The starting design was an antibody Fv, modelled with its heavy-chain loops lying across strands and a neighbouring helix of the sigma-54 modulation protein from Nonlabens. All structures and binding effects described here were computed, with no input from experimental measurement.

Target: MIHFNYVHVPTNKKLEKFTTEKLQVLHEESKIRRIDITYKKMFDIKNRTREVAMIQVSLSNKNVFCEIESLNFKKSVSIAVDTLMNELVEEHNLLSA

Starting design: VH: QVQLVQSGAEVKKPGSSVKVSCKASGGSIKNFRISWVRQAPGQGLEWMGWIVLLAGLDNYAQKFQGRVIITADESSNTAYMELNSLKSEDTAVYYCAKSPFGLSIGVNGHGYNGLDIWGQGTMVTVSS VL: DIVLTQTPLSLPVSLGDQASISCRSSQSPLDSDDKIFPHWYLQKPGQSPKLLIYKESNRASGVPDRFSGSGSGTDFTLKISRVEAEDLGVYFCSQTSRFPPGTFGAGTKLELK

In silico complex, binder last:
């Protein structure tokens, strides 16, 4: 079950579809109960836009979290999903020990 | 066993520019947040800016806006810091240092991680 | 900008003493998370700084457990339970936020009496 949140950004169904497709790699790797996605727009000191993806994956007994900023949400989501995949493999190994 | 190796010491005249290099080994520089920090003789540490090549981001401390350019080159696995319009107060040791490229990664809380690997430092002397 | 004030600036000790270094932030983080996550570094003479503690209380790889970090609100503390000769040098607290890129405290010199 995937939940979408927006901070200072209008809702964007195409972005949600992109994110959902990217997240497919995660759901088969562990016992995921919930995924929370936050899209957050921020500005740097030069007033340039930063597009932040915050992804929290809730497992049975813990959460895995990643927050990635870049110039656009699709890039931030792609990096965040790759990072979370690596974290979930490591957490699975630690739990099975 | 990531290492950062910086270019050698430089002596510069006021008004000139310096470009310090920071070569990474044991990992790809595109996957790091590379920060530049300087230390004037007998003084504390002063943050200048950072670059994350993978994310296409840079950020500079306001004090250095317009004078510093931070870049990175994936093919040579090297980051660079160029400081322009040098003044005597720019005499310092310049360090590059790395942290993970994201704002938060793993199970810890929010925020940036600390600078876990540092280069050896590059002394830049600006003398009239 | 966030200013980090370290106290004391100089801390004379004998080997085996407990040492405590304070770092105070001039203000809380401005946005929704509101928490500053301080980092601590040790710089020995003629060397680059080394990370000791990140995000308030986490020890970096290879750092002995005699080092501990804690904090409450805007006040943060680094403690060394039993000072050894290799612990001498200058300690810096730092913080990293998204929108000033980061700041350092002025440093605390841990030195023999």
């Amino acid at each position: 079950m995937i939940h979408f949140n927006y901070v200072h950004v209008p809702t964007n169904k195409k972005l949600e579809k992109f994110t959902t497709e990217k997240l497919q790699v995660l759901h088969e790797e562990s016992k995921i109960r919930r995924i929370d996605i936050t899209y957050k727009k921020m500005f740097d000191i030069k007033n340039r836009t930063r597009e932040v993806a915050m992804i929290q994956v809730s497992l049975s007994n813990k959460n895995v979290f990643c927050e990635i900023e870049s110039l656009n949400f699709k890039k931030s989501v792609s990096i965040a999903v790759d990072t979370l995949m690596n974290e979930l493999v490591e957490e699975h190994n630690l739990l099975s020990a | 066993q990531v290492q950062l190796v910086q270019s050698g010491a430089e002596v510069k005249k006021p008004g000139s520019s310096v470009k310090v290099s920071c070569k990474a080994s044991g990992g790809s520089i595109k996957n790091f947040r590379i920060s530049w920090v300087r230390q004037a003789p007998g003084q504390g540490l002063e943050w200048m800016g950072w670059i994350v090549l993978l994310a296409g981001l840079d950020n500079y401390a306001q004090k250095f806006q317009g004078r510093v350019i931070i870049t990175a080159d994936e093919s040579s696995n090297t980051a660079y810091m160029e400081l322009n319009s040098l003044k005597s107060e720019d005499t310092a040791v310049y360090y590059c240092a790395k942290s993970p490229f994201g704002l938060s990664i793993g199970v810890n809380g929010h925020g940036y991680n600390g600078l876990d690997i540092w280069g050896q430092g590059t002394m830049v002397t600006v003398s009239s | 900008d966030i200013v980090l004030t370290q106290t004391p600036l100089s801390l004379p000790v004998s080997l085996g003493d407990q040492a405590s270094i304070s770092c105070r932030s001039s203000q809380s983080p401005l946005d929704s998370d509101d928490k500053i996550f301080p980092h601590w570094y040790l710089q020995k003479p003629g060397q680059s700084p080394k990370l000791l503690i990140y995000k308030e209380s986490n020890r970096a790889s290879g750092v002995p457990d005699r080092f501990s970090g804690s904090g409450s609100g805007t006040d943060f503390t680094l403690k060394i339970s039993r000072v050894e000769a290799e612990d001498l040098g200058v300690y810096f607290c730092s913080q990293t936020s998204r929108f000033p890129p980061g700041t350092f405290g002025a440093g605390t010199k841990l030195e023999l009496k």

Numbering runs sequentially along each chain. Antibody residues are labelled heavy or light, and all others belong to the target.

Heavy CDR-H3 paired backbone to backbone with strand residues F65 and E67 while resting against helix residues I79, T83 and E87. Heavy D58 formed a salt bridge with R48, as did light R98 with E67. Each step mutated the parent, meaning the best design so far.

## Step 1: Three aromatic substitutions

The mutations were heavy F101→Y, heavy N113→Y and light P29→H. Only heavy F101 had steady contacts, against I68 and I79. The set was predicted to be neutral, and the parent stayed. Heavy Y101 kept I68 and hydrogen-bonded to the E69 backbone, heavy Y113 grazed E67, and light R98 gained a salt bridge with E69. Lost backbone bonds to F65 and E67 may have cancelled these gains.

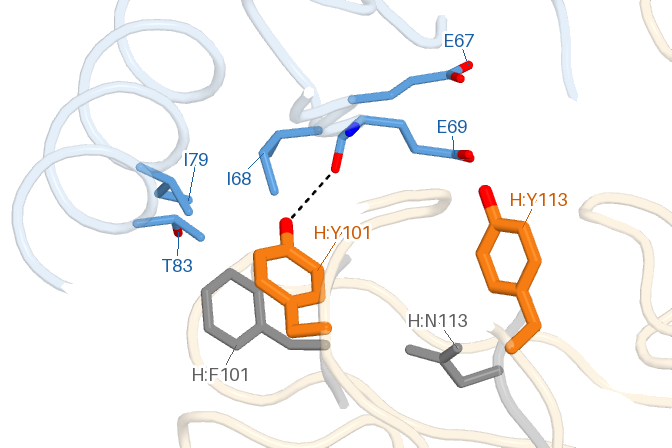
Heavy F101→Y and heavy N113→Y near E67, I68, E69 and I79, with old side chains gray, new ones orange and target residues blue. These views use one predicted model apiece and draw its polar contacts as dashes; the text goes by what most predictions agree on, which may be fewer bonds.

## Step 2: Heavy 54 and 103

Heavy L54→D was combined with heavy L103→N. The first leucine had touched I79 and bonded to K75 through its backbone; the second had lain against E67 and E69, pairing with the E67 backbone. Predicted binding was far weaker, and no reliable pose emerged. Burying polar groups where leucines had packed was probably costly.

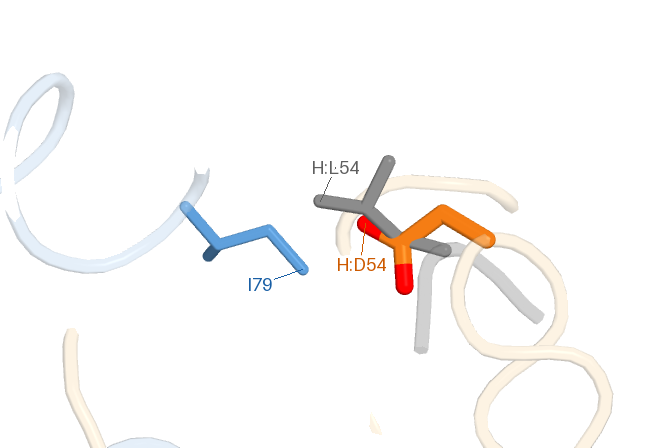
Heavy L54→D beside I79, with the variant overlaid on the parent's pose.

## Step 3: Two serines

Heavy L57→S shortened a side chain touching R50, E69, S70 and L71, while heavy I105→S shortened one touching T83 and E87. The pair was predicted to be harmful. The variant could not be placed confidently, perhaps because it gave up packing on strand and helix at once.

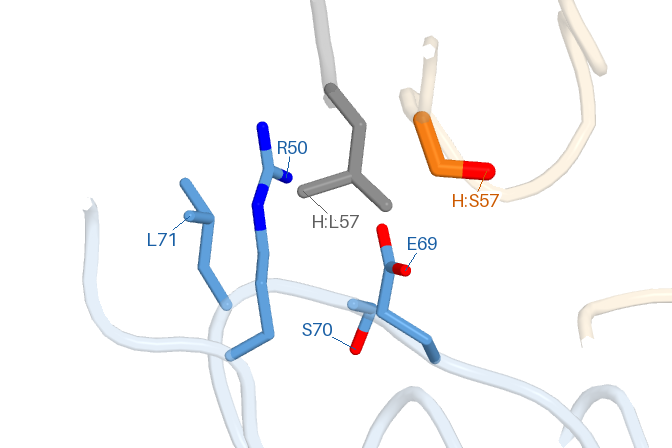
Heavy L57→S near R50, E69, S70 and L71.

## Step 4: Heavy 103 and light 32

Heavy L103→F put a ring in place of the leucine on E67 and E69, and light S32→D changed a residue without steady contacts. Predicted binding was weaker, with an uncertain pose. The ring may have fitted poorly over the strand, although the added charge could also have mattered.

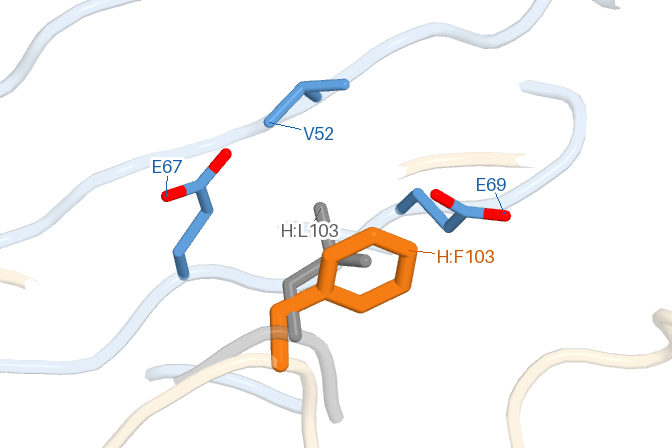
Heavy L103→F near V52, E67 and E69.

## Step 5: Heavy 58 and 103

Heavy L103→F returned alongside heavy D58→S, which replaced the aspartate bridging to R48 and backbone-bonded to R50. This combination was predicted to be strongly deleterious and gave no dependable pose. Serine cannot form a salt bridge, which might explain a greater loss than in step 4.

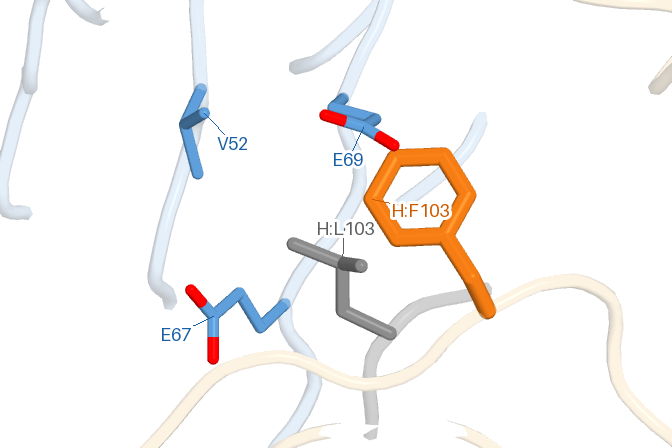
Heavy L103→F near V52, E67 and E69, superimposed on the parent's pose.

## Step 6: Heavy 104 and 106

Heavy S104→L and heavy G106→T enlarged residues paired with the backbones of E67 and F65, respectively; the serine had also touched F65. The mutations were predicted to be harmful, and the pose was unresolved. Branched side chains may have crowded this close approach between backbones.

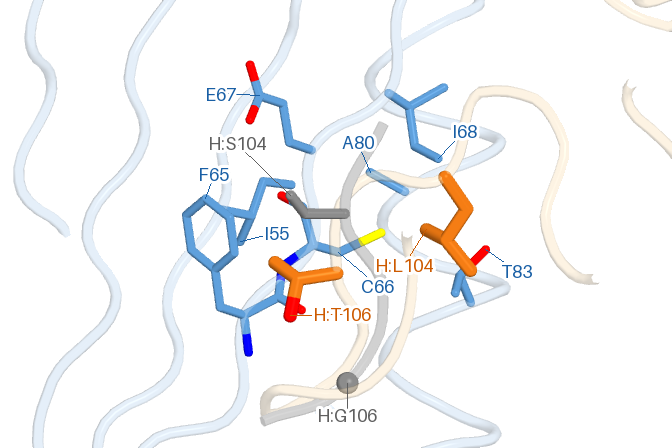
Heavy S104→L and heavy G106→T near F65, C66, E67 and T83, overlaid on the parent's pose.

## Step 7: Two leucines

Heavy G106→L altered the backbone partner of F65, and light F99→L removed a ring resting on F43 and D44. Predicted binding was weaker, again without a trustworthy pose. Lost glycine flexibility or reduced aromatic packing could have been responsible.

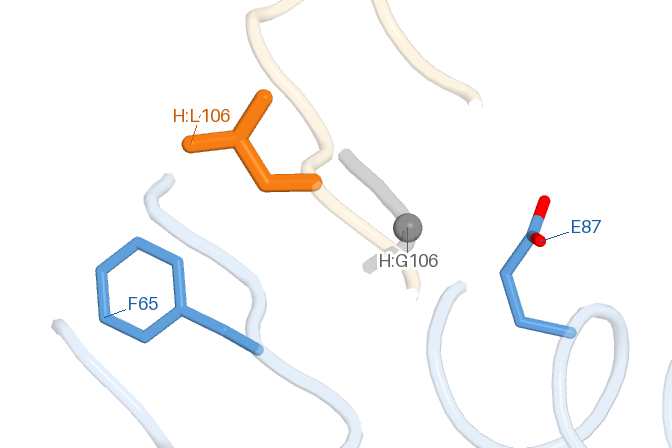
Heavy G106→L near F65 and E87.

## Step 8: Heavy 54, 101 and 104

The mutations were heavy L54→I, heavy F101→L and heavy S104→A. The old residues had contacted K75 and I79, I68 and I79, and F65 and E67, respectively. Predicted binding was stronger, and this variant became the parent.

Heavy I54 preserved its predecessor's contacts, while heavy L101 only brushed I68, I79 and T83. Heavy A104 paired with the backbone of F65 instead of E67. Smaller side chains may have let the loop settle differently along the strand, but no single mutation could be credited.

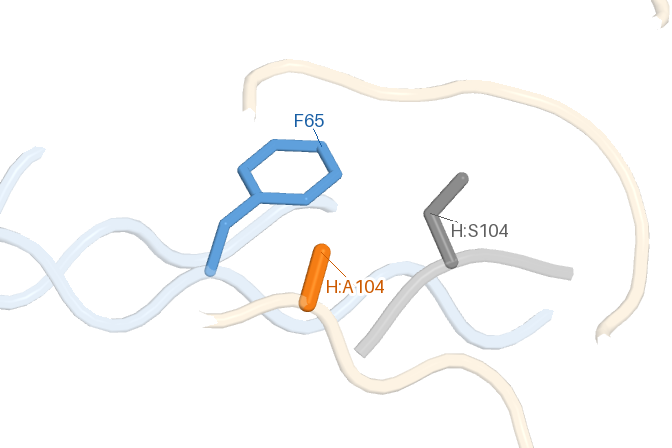
Heavy S104→A beside F65, with the old binder overlaid on the new pose.

## Step 9: Heavy 57 and 107

Heavy L57→S again replaced the leucine on R50, E69, S70 and L71, now with heavy V107→Q at a position lacking steady contacts. The pair was predicted to be beneficial and was carried forward.

The pose shifted. Heavy S57 hydrogen-bonded to the E69 backbone, and heavy Q107 just reached N63. Heavy W50 met E69, heavy Q62 met I45, and heavy D58 gained a salt bridge with R50. Heavy I54 left I79, and light R98 lost M42 and E67. The contrast with step 3 suggested that this serine's value depended on the surrounding residues and pose.

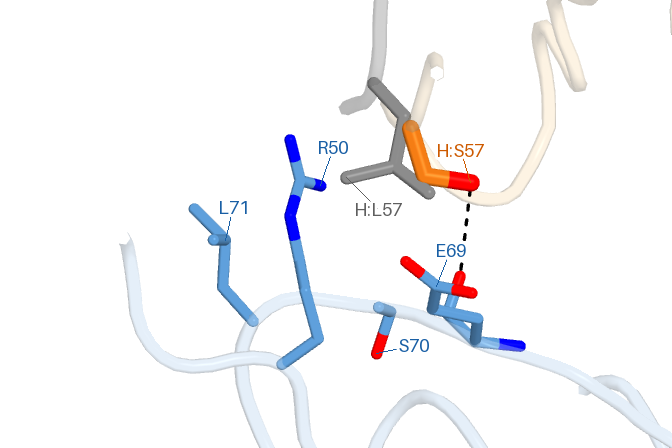
Heavy L57→S among R50, E69, S70 and L71.

## Step 10: Heavy 105 and light 101

Heavy I105→V trimmed a residue that now touched N63 and F65 and paired with the N63 backbone. Light P101→E changed one with no steady contact. Together they were predicted to be helpful, giving a new parent.

Heavy V105 kept its hold on N63 but released F65, and light E101 remained out of contact. Heavy I54 regained I79, while heavy N59 and heavy Q107 formed hydrogen bonds with I45 and N63, respectively. The benefit plausibly came from better seating of the loops.

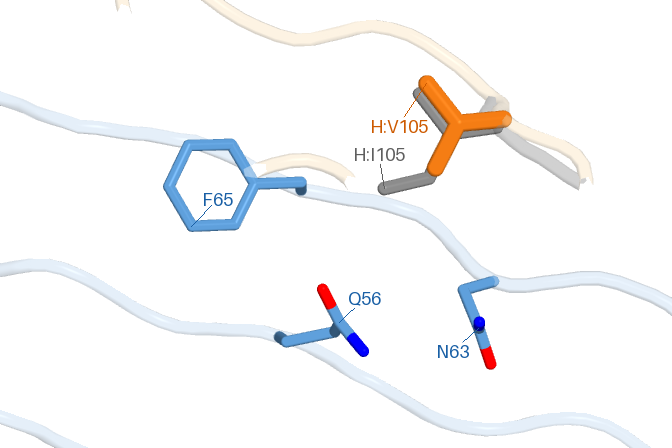
Heavy I105→V near Q56, N63 and F65.

## Step 11: Two tyrosines

Heavy N31→Y changed a residue without steady contacts, and heavy L101→Y replaced the leucine on I68. Predicted binding was much weaker, with no convincing pose. Tyrosine at heavy 101 had been tolerated in step 1, so either the shifted pose left it less room or heavy Y31 was responsible.

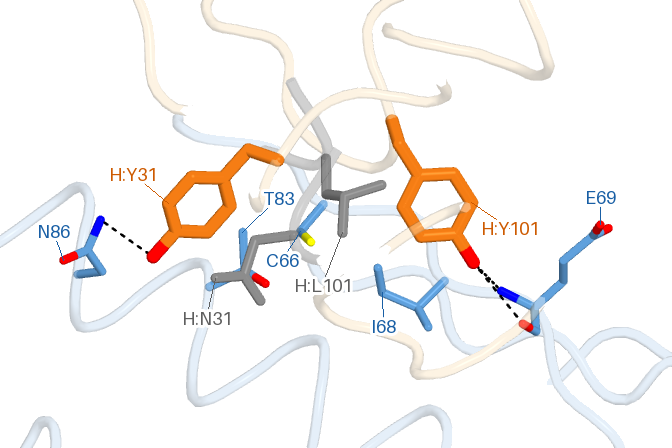
Heavy L101→Y and heavy N31→Y near C66, I68, E69, T83 and N86.

## Step 12: Heavy 101 and 103

Heavy L101→Y, at the I68 contact, was joined by heavy L103→N, whose leucine now paired with the F65 backbone. The result was predicted to be very harmful, and the pose was uncertain. Asparagine can make the same backbone bond, so side-chain fit or loop shape was the likelier problem.

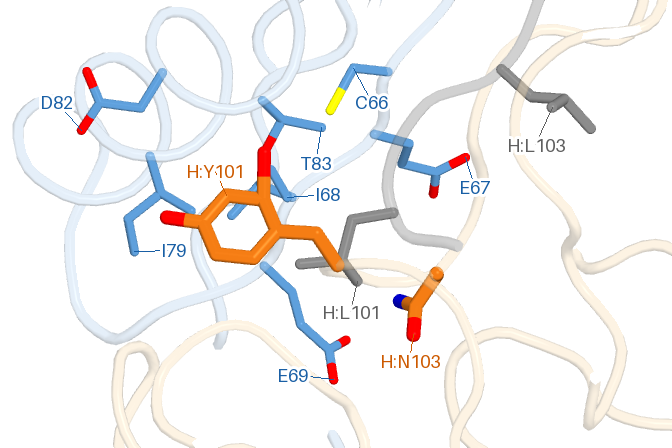
Heavy L101→Y and heavy L103→N near C66, E67, I68 and I79.

## Step 13: Heavy 31 and 110

Heavy N31→Y, outside the steady interface, accompanied heavy H110→R, which replaced a histidine lying on M54 and F65. Predicted binding was far weaker. Heavy R110 retained only F65, and heavy Y31 made no lasting contact. Hydrogen bonds to I45 and Q56 disappeared while one to K75 appeared, suggesting a less favourable seating.

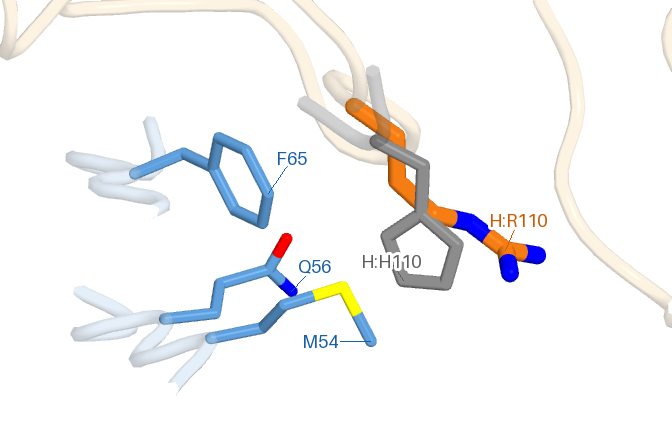
Heavy H110→R near M54, Q56 and F65.

## Step 14: Heavy 31 and 102

The noncontacting position was again mutated by heavy N31→Y, together with heavy G102→P, whose glycine had skimmed F65, C66, T83 and E87. The pair was predicted to be strongly deleterious and yielded no reliable pose. Proline restricts the backbone and might have distorted the loop, though its effect was not isolated.

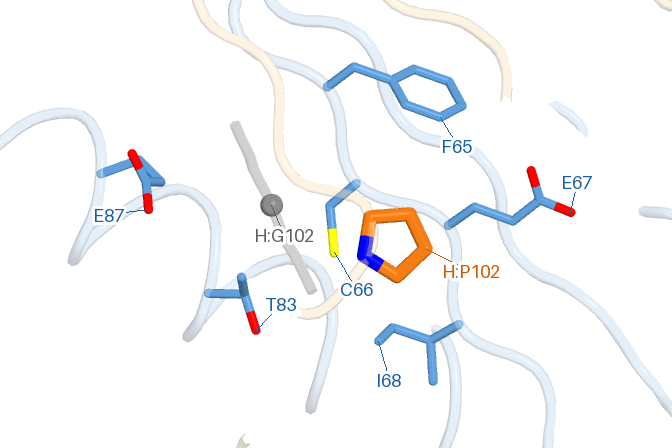
Heavy G102→P near F65, C66, T83 and E87, superimposed on the parent's pose.

## Step 15: Heavy 31 and light 99

Heavy N31→Y was paired with light F99→L. The asparagine had no steady partner, whereas the ring now touched M42, F43, R50 and E69. Predicted binding was much weaker. Light L99 reached only M42 and D44, and hydrogen bonds to I45, N63 and Q56 were lost. Reduced packing was a plausible cause, but every variant carrying heavy Y31 had fared badly, which that residue's lack of contacts left unexplained.

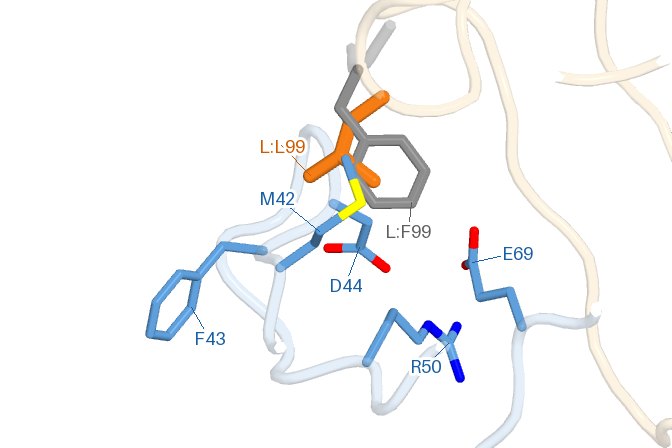
Light F99→L near M42, F43, D44, R50 and E69.

## Step 16: Heavy 110 and light 55

Heavy H110→R replaced the histidine on M54 and F65, and light K55→Y replaced a lysine grazing F65. The mutations were predicted to be harmless but brought no clear gain, so the parent stayed. Heavy R110 lay near the like-charged K40, and light Y55 made no steady contact. New hydrogen bonds from heavy D58 to R50 and heavy N108 to Q56 may have offset the lost packing.

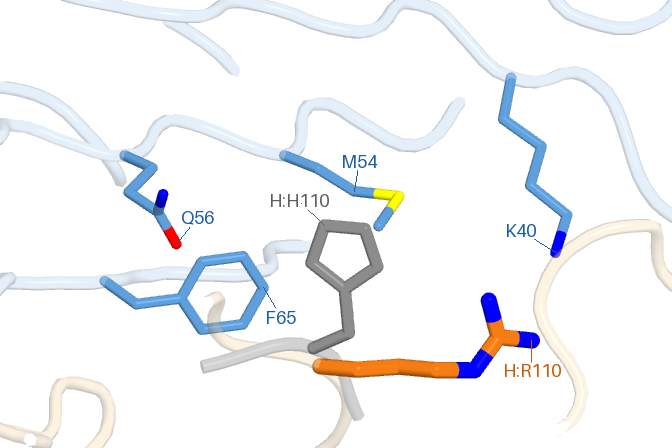
Heavy H110→R near K40, M54, Q56 and F65.

## Step 17: Heavy 102 and 110

Heavy G102→P changed the glycine skimming F65, C66, T83 and E87, while heavy H110→R changed the residue on M54 and F65. Predicted binding was far weaker. Heavy P102 touched E67, and heavy R110 kept F65. The strand pairing slipped, with heavy A104 replacing heavy L103 opposite F65, and bonds to E69 and I45 were lost. Because the arginine had been tolerated in step 16, suspicion fell mainly on the proline.

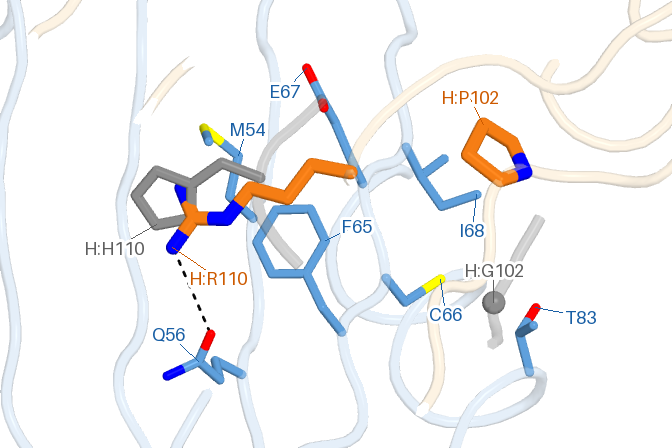
Heavy G102→P and heavy H110→R near M54, F65, E67 and T83.

## The resulting design

The best design came from step 10 and carried heavy L54→I, L57→S, F101→L, S104→A, I105→V and V107→Q, plus light P101→E. Its predicted binding was far stronger than at the start, with moderate confidence in the modelled interface.

Final design: VH: QVQLVQSGAEVKKPGSSVKVSCKASGGSIKNFRISWVRQAPGQGLEWMGWIVLIAGSDNYAQKFQGRVIITADESSNTAYMELNSLKSEDTAVYYCAKSPLGLAVGQNGHGYNGLDIWGQGTMVTVSS VL: DIVLTQTPLSLPVSLGDQASISCRSSQSPLDSDDKIFPHWYLQKPGQSPKLLIYKESNRASGVPDRFSGSGSGTDFTLKISRVEAEDLGVYFCSQTSRFPEGTFGAGTKLELK

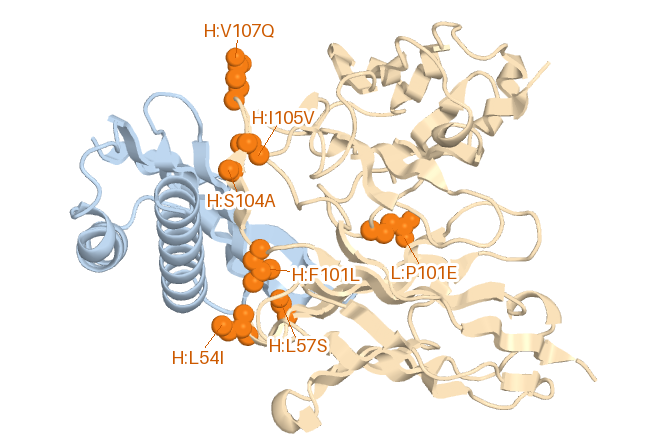
The final complex, with the target pale blue, the binder pale orange and the mutated side chains as orange spheres.

The predictions favoured a CDR-H3 that followed the target strand, with heavy L103 and heavy V105 pairing with the backbones of F65 and N63. Compact nonpolar side chains suited heavy 54 against I79 and heavy 101 against I68. Rings at heavy H110 and light F99 covered M54 and F65, and M42 and F43, respectively. Polar anchors included heavy S57 and heavy Y112 at E69, heavy N59 at I45, and salt bridges from heavy D58 to R48 and light D34 to K40.

The predictions disfavoured variants with tyrosine at heavy 31, aspartate at heavy 54, proline at heavy 102, asparagine or phenylalanine at heavy 103, or leucine at light 99. Removing the charge at heavy 58 or adding bulk at heavy 104 and 106 also accompanied weaker predicted binding. Since mutations always came in groups, these preferences remained inferences about combinations.